# Side-chain chemistry of a minibinder for ribosomal protein bL12c

The target was the large ribosomal subunit protein bL12c from asterids, possibly just one domain of it. Its site was a mostly helical surface where hydrophobic side chains lay among charged ones.

Target sequence: MLQIHKEKAAEKTAFDVKLEKFDAAAKIKVIKEVRAFTNLGLKEAEDLVERVPGLLKQGVTKEVANDMIEKIKSFGGVAVM

Starting minibinder, 74 residues: SLEEDKKILEIVKNLVLGLLNIVKELKLDDEGKEKIKDIIIPIFEKYFKMVKSEEIQKEMTSFVIKVMIEIGNQ

Structure prediction before any mutation:
Amino acid sequence: MLQIHKEKAAEKTAFDVKLEKFDAAAKIKVIKEVRAFTNLGLKEAEDLVERVPGLLKQGVTKEVANDMIEKIKSFGGVAVM
Amino acid sequence: SLEEDKKILEIVKNLVLGLLNIVKELKLDDEGKEKIKDIIIPIFEKYFKMVKSEEIQKEMTSFVIKVMIEIGNQ
Repeated sequence: MLQIHKEKAAEKTAFDVKLEKFDAAAKIKVIKEVRAFTNLGLKEAEDLVERVPGLLKQGVTKEVANDMIEKIKSFGGVAVM
Repeated sequence: SLEEDKKILEIVKNLVLGLLNIVKELKLDDEGKEKIKDIIIPIFEKYFKMVKSEEIQKEMTSFVIKVMIEIGNQ
């Protein structure tokens, strides 16, 4: 009866999205769009973009990760999962 | 040339400062601020591509980011 100690998988087994690089001409657009993905402030988003390669989001579904990668590609970046 | 790149930088600075002044003078709400930021992006991208000096490209980028932050702080 008492299998209450069964360890739950606390972490998602889904995908992480990493911003690899971006065209320098697109940097300001990338910062704006990263804010939308991450709900960061403008300064925090600038810092994230300045420190590429860097993690954008953890534990998202494959569909969400692909959507982020395609959006990032559309405004001049490269992201991977 | 570096001289041409410096002139381009000054054009961009004046354009984005003018847009910041519009935000201030008209006391634009969040929607209006977003529209101004959307206008700045293509201006930056166009002139950035015209600049050959990496130093001037970096200065232009830093300045425009500063103005974008200031617009959000209005």

Helices 2 and 3 of the binder faced the site, covering target A24, A25, I28, I31 and L42 near the basic target residues K29, K32 and R35. Below, target residues are labelled as such, and all others belong to the binder.

Every structure and binding effect described here was predicted by computation, not measured. Each design was made from the parent sequence, meaning the best one found up to that point.

## 1. F44L/F48M/M68V

On helix 2, F44 rested against target I28, and F48 against target A24 and A25. M68, on helix 3, grazed target I28 and L42. The modelled interface deteriorated, and no reliable binding pose emerged. Removing two aromatic rings may have left the hydrophobic patch poorly covered.

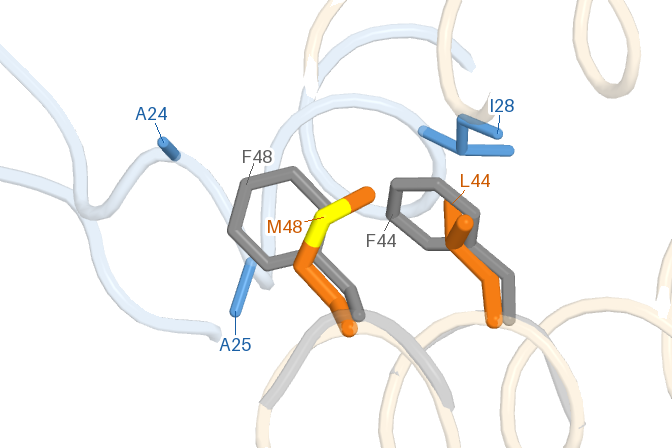
F44L/F48M overlaid on the parent pose near target A24, A25 and I28, with old side chains gray, new ones orange and target residues blue. Only one of the repeated predictions is pictured each time, with dashes for its possible hydrogen bonds; the discussion ignores those that don't recur across predictions.

## 2. I41L/I65N/I69L

I41, on helix 2, touched target K29 and K32. On helix 3, I65 met target I28, I31 and E46, and I69 met target L42. Together the substitutions made the modelled interface deteriorate, leaving the pose uncertain. Burying polar asparagine could have been costly, but its effect was not isolated.

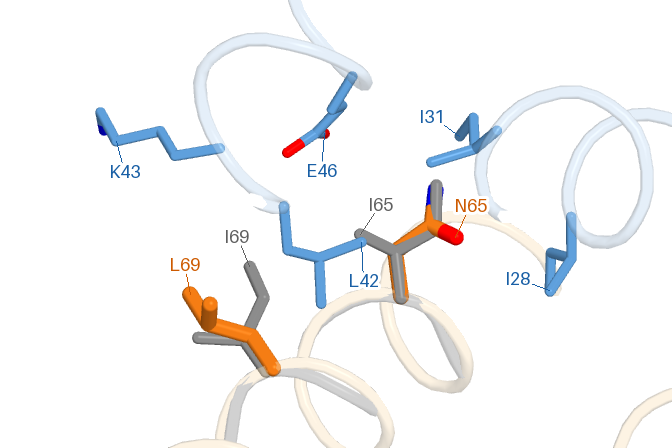
I65N/I69L overlaid on the parent pose near target I28, I31, L42, K43 and E46.

## 3. E45M/V64Y/I65N

E45, on helix 2, brushed target A25, A26 and K29, while V64 and I65 both contacted target I28. Again the modelled interface deteriorated, and the binder could not be placed with confidence. Asparagine remained a suspect, as did crowding by tyrosine.

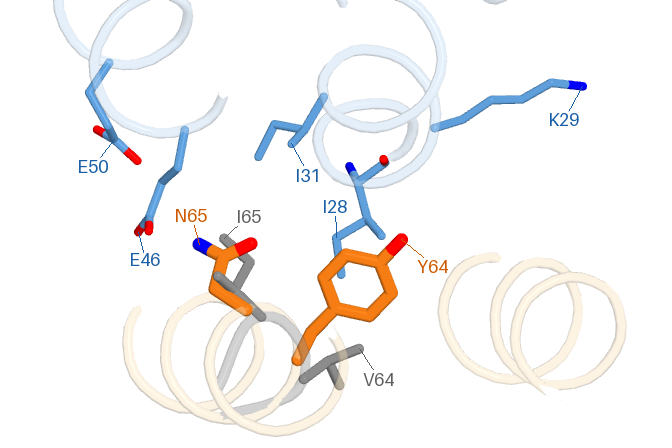
V64Y/I65N overlaid on the parent pose near target I28, K29, I31, E46 and E50.

## 4. K37L

K37, on helix 2, held its positive charge close to target R35. With leucine there, the modelled interface improved greatly, and this design became the parent sequence.

L37 packed against target K32, whose long hydrocarbon stem can accommodate a nonpolar neighbour. E34 gained a salt bridge to target R35 and I69 reached target K43, although T61 left target K27. Relief of charge repulsion and the new packing probably both contributed.

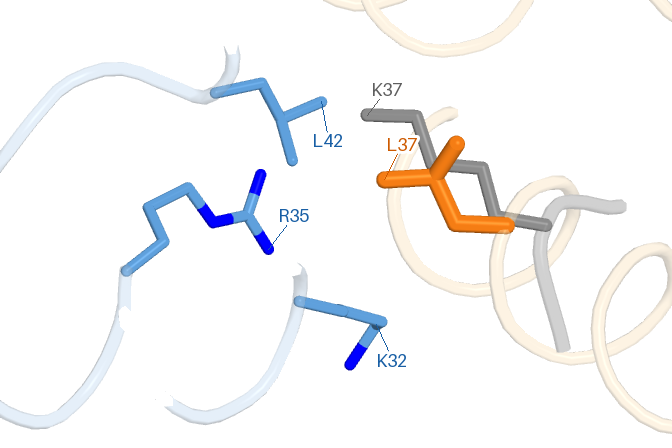
K37L beside target K32, R35 and L42.

## 5. F48M

The ring of F48 covered target A24 and A25. The modelled interface deteriorated on its replacement. Methionine reached only target A25, suggesting that a broad ring spanned these small alanines better than a flexible chain.

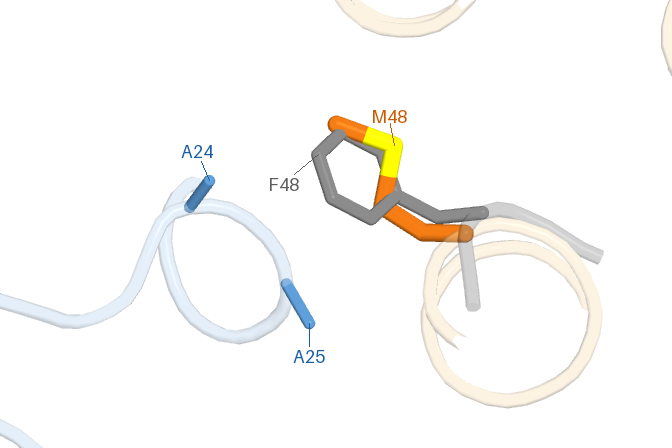
F48M beside target A24 and A25.

## 6. L37V

L37 lay along target K32. Shortening it made the modelled interface deteriorate. Valine kept that contact, but E34 lost its salt bridge to target K32. Valine's shorter reach and lower helix preference may have disturbed the local arrangement.

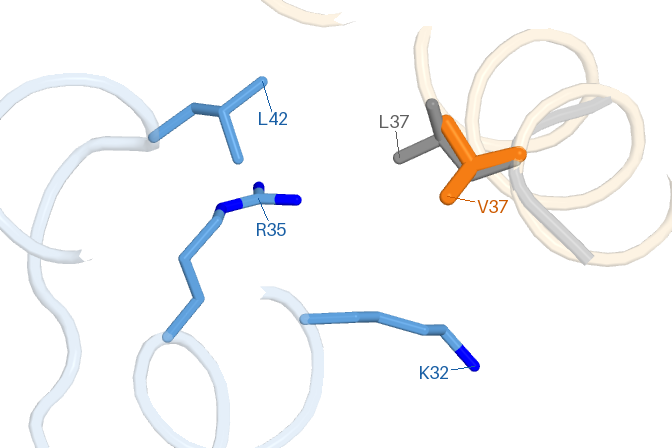
L37V beside target K32, R35 and L42.

## 7. E34R/F44Y/I65M

E34, on helix 2, formed salt bridges with target K32 and R35. F44 touched target A25 and I28, and I65 touched target I28, I31 and E46. The modelled interface deteriorated sharply, with no dependable pose. Placing arginine opposite two positive charges was a plausible cause, though the other substitutions may have contributed.

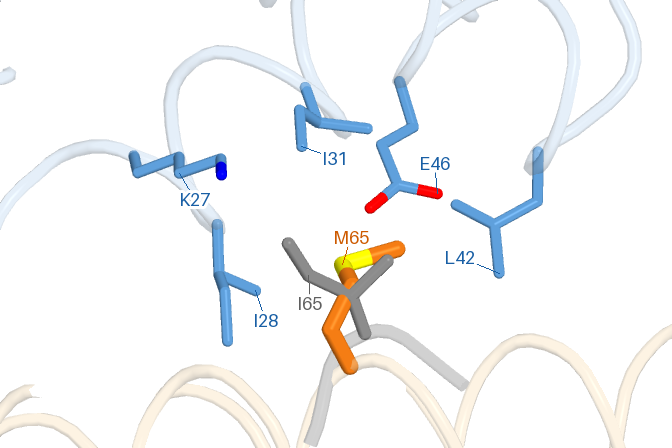
I65M beside target K27, I28, I31, L42 and E46.

## 8. L37W/E45G/K49R

Along helix 2, L37 contacted target K32, E45 skimmed target A25, A26 and K29, and K49 leaned on target A25. Here the modelled interface deteriorated. Tryptophan reached target K32, R35 and L42, and arginine retained target A25, so the contacts offered little explanation. Glycine may have loosened the helix.

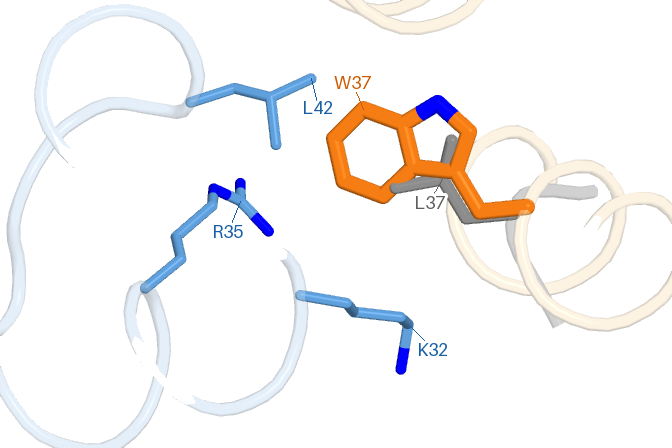
L37W beside target K32, R35 and L42.

## 9. I41Q/F44Y/E45D

I41 sat against target K29 and K32, F44 against target A25 and I28, and E45 at the edge of the site. The result was a deterioration of the modelled interface.

Glutamine hydrogen-bonded to the backbone of target K29, and tyrosine kept target I28. However, positions 34, 37 and 41 all lost interactions with target K32, which new packing elsewhere, including by M68, apparently did not offset.

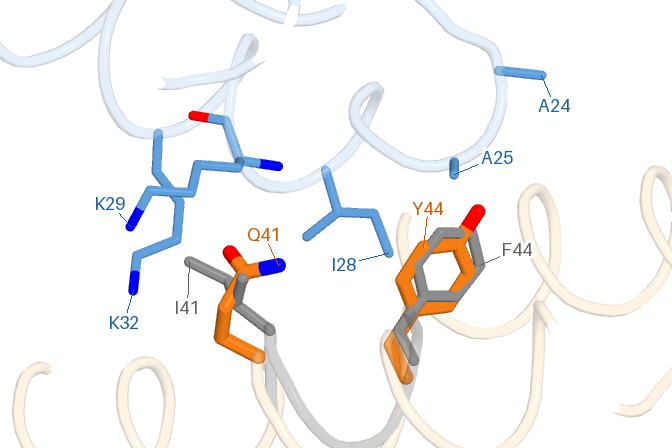
I41Q/F44Y beside target A24, A25, I28, K29 and K32.

## 10. G72E

G72, near the end of helix 3, had no lasting contact with the target. The modelled interface improved, and G72E joined K37L in the parent sequence.

Glutamate formed a salt bridge with target R35, packed against target G41 and L42, and hydrogen-bonded to the latter's backbone. L37 also reached target L42, while V64 left target I28. The carboxylate probably anchored a previously unused part of the helix.

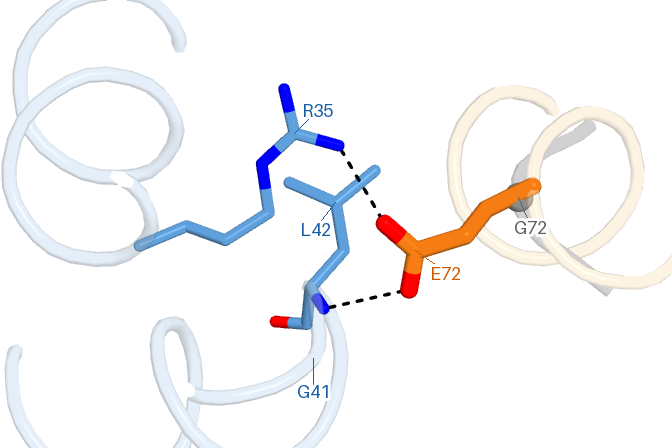
G72E beside target R35, G41 and L42.

## 11. F48W

F48 still lay over target A24 and A25. Enlarging the ring left the modelled interface essentially unchanged, so phenylalanine stayed. Tryptophan covered both alanines, although K49 lost target A25. Either aromatic face seemed sufficient.

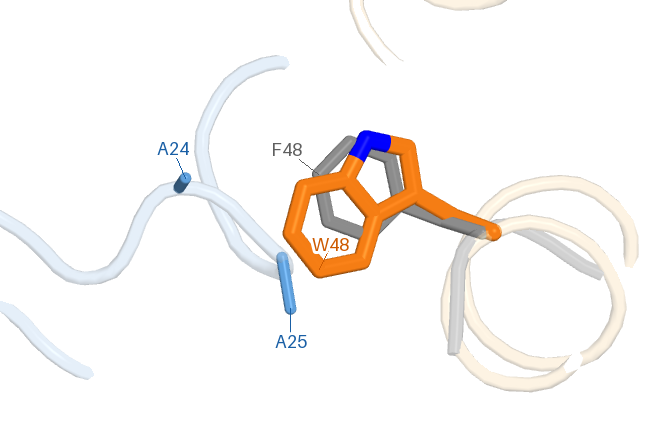
F48W beside target A24 and A25.

## 12. E34D

E34 paired with target K32 and R35. The modelled interface held steady, and the parent sequence was retained. Aspartate preserved both salt bridges, suggesting that charge mattered more here than length.

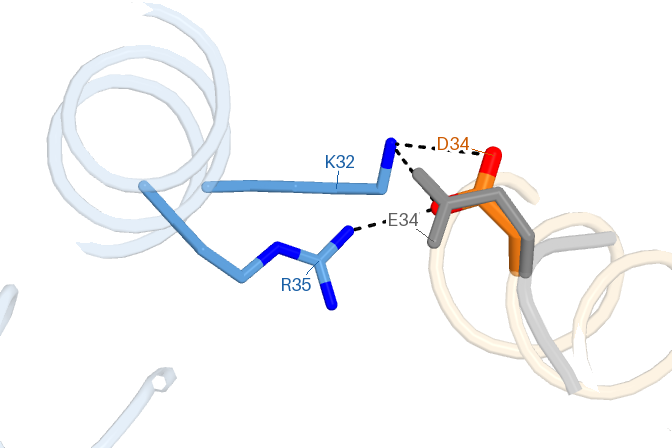
E34D beside target K32 and R35.

## 13. L37T

L37 now touched target K32 and L42. With threonine, the modelled interface deteriorated. The new residue made no persistent contact, and E34 lost its bridge to target R35. Like valine, this short, beta-branched side chain seemed to support the neighbouring salt bridges poorly.

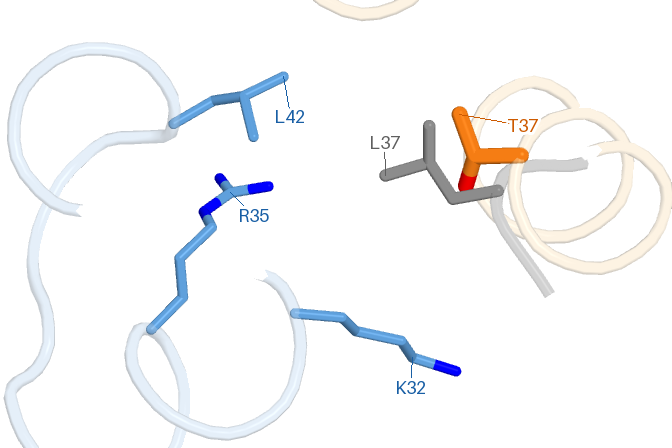
L37T beside target K32, R35 and L42.

## 14. M68K

M68 rested on target I28. A large deterioration of the modelled interface followed its substitution. Lysine touched target I28 and L42, but E34 lost its bridge to target K32, and L37 lost its packing. Burying a positive charge on a hydrophobic patch with basic surroundings was probably costly.

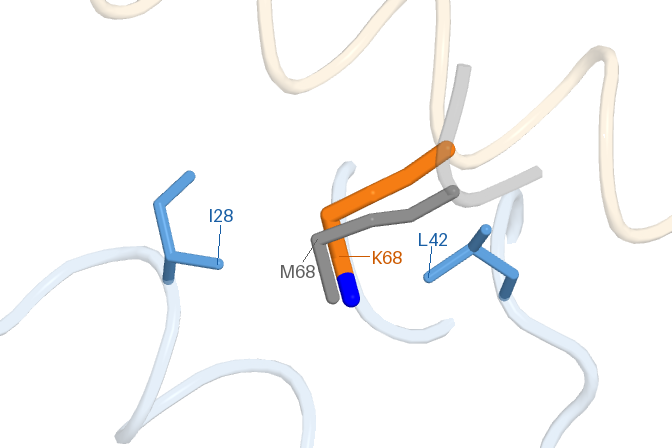
M68K beside target I28 and L42.

## 15. F44H/E45K/I65A

F44 contacted target I28, E45 grazed target A25, A26 and K29, and I65 met target I28, I31 and E46. The modelled interface improved, and all three substitutions entered the parent sequence.

Histidine kept target I28, while lysine and alanine made only glancing contacts. T61 gained target K27 and I28, and E34 added packing against target K32. A smaller residue at 65 might have let helix 3 settle differently, but no single substitution could be credited.

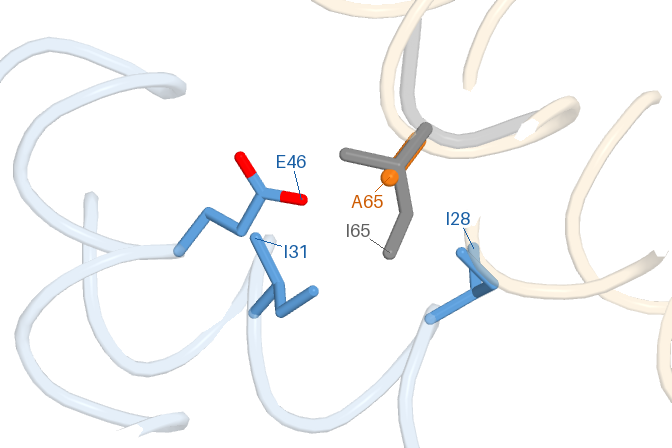
I65A beside target I28, I31 and E46.

## 16. L37F

In this parent sequence, L37 packed only against target K32. The modelled interface was about the same with phenylalanine, and leucine stayed. The ring also reached target R35 and L42, but E34 lost its packing against target K32. Leucine apparently supplied enough hydrophobic bulk already.

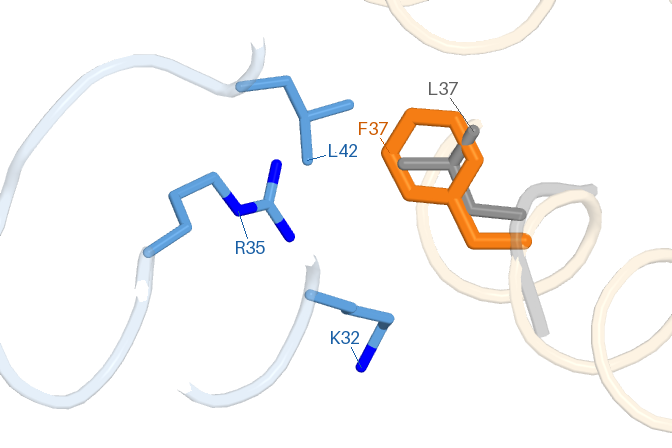
L37F beside target K32, R35 and L42.

## 17. E34Q

E34 lay against target K32 and formed salt bridges with it and target R35. Exchanging acid for amide made the modelled interface deteriorate severely. Glutamine, similar in size but neutral, merely brushed both partners. Together with the tolerated aspartate, this pointed to a need for negative charge.

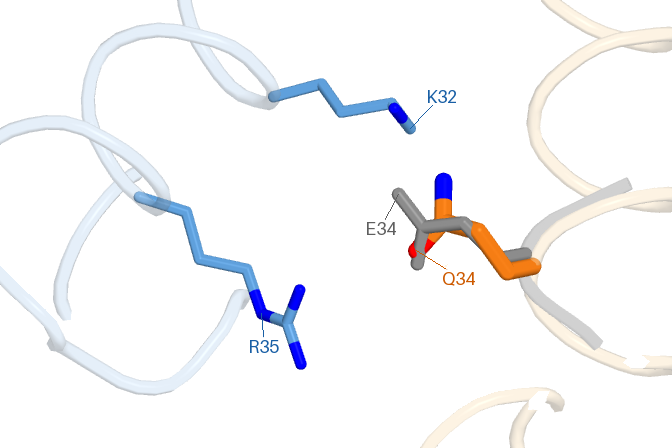
E34Q beside target K32 and R35.

## 18. I69E

I69 packed against target L42 and K43. The modelled interface deteriorated greatly. Glutamate kept only target L42, M68 lost that residue, and E34 lost its bridge to target R35. Despite the nearby target lysine, this position seemed to call for nonpolar packing.

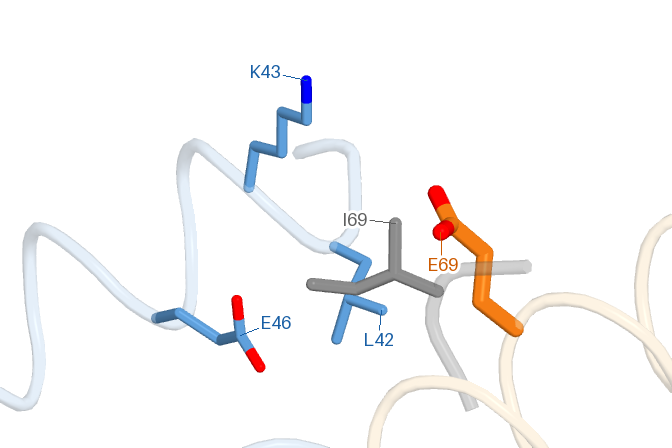
I69E beside target L42, K43 and E46.

## What the target wants from a binder

The best was design 15, carrying K37L/F44H/E45K/I65A/G72E. Its modelled interface was confidently predicted and greatly improved over the start.

Final sequence: SLEEDKKILEIVKNLVLGLLNIVKELKLDDEGKEKILDIIIPIHKKYFKMVKSEEIQKEMTSFVAKVMIEIENQ

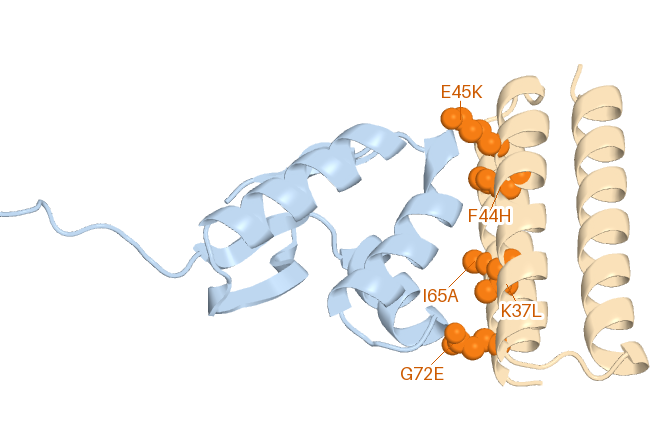
The final complex, with the target pale blue, the binder pale orange and side chains that differ from the start as orange spheres.

The predictions favored acidic side chains around target K32 and R35: glutamate or aspartate at 34, and glutamate at 72. D38 also paired with target K32 but was never varied. At 37, they favored a sizeable hydrophobic residue, leucine or phenylalanine.

They also favored an aromatic ring at 48 over target A24 and A25, and nonpolar M68 and I69 around target I28 and L42. I41, H44, K49, T61 and V64 completed the packing, though their individual requirements were not established. Alanine at 65 was accommodated in combination with other substitutions.

The predictions argued against lysine at 37 or 68, short beta-branched residues at 37, methionine at 48, glutamate at 69 and loss of the charge at 34. Overall, they favored a binder that offered negative charge to the tips of target K32 and R35 while keeping charge off the adjoining hydrophobic patch.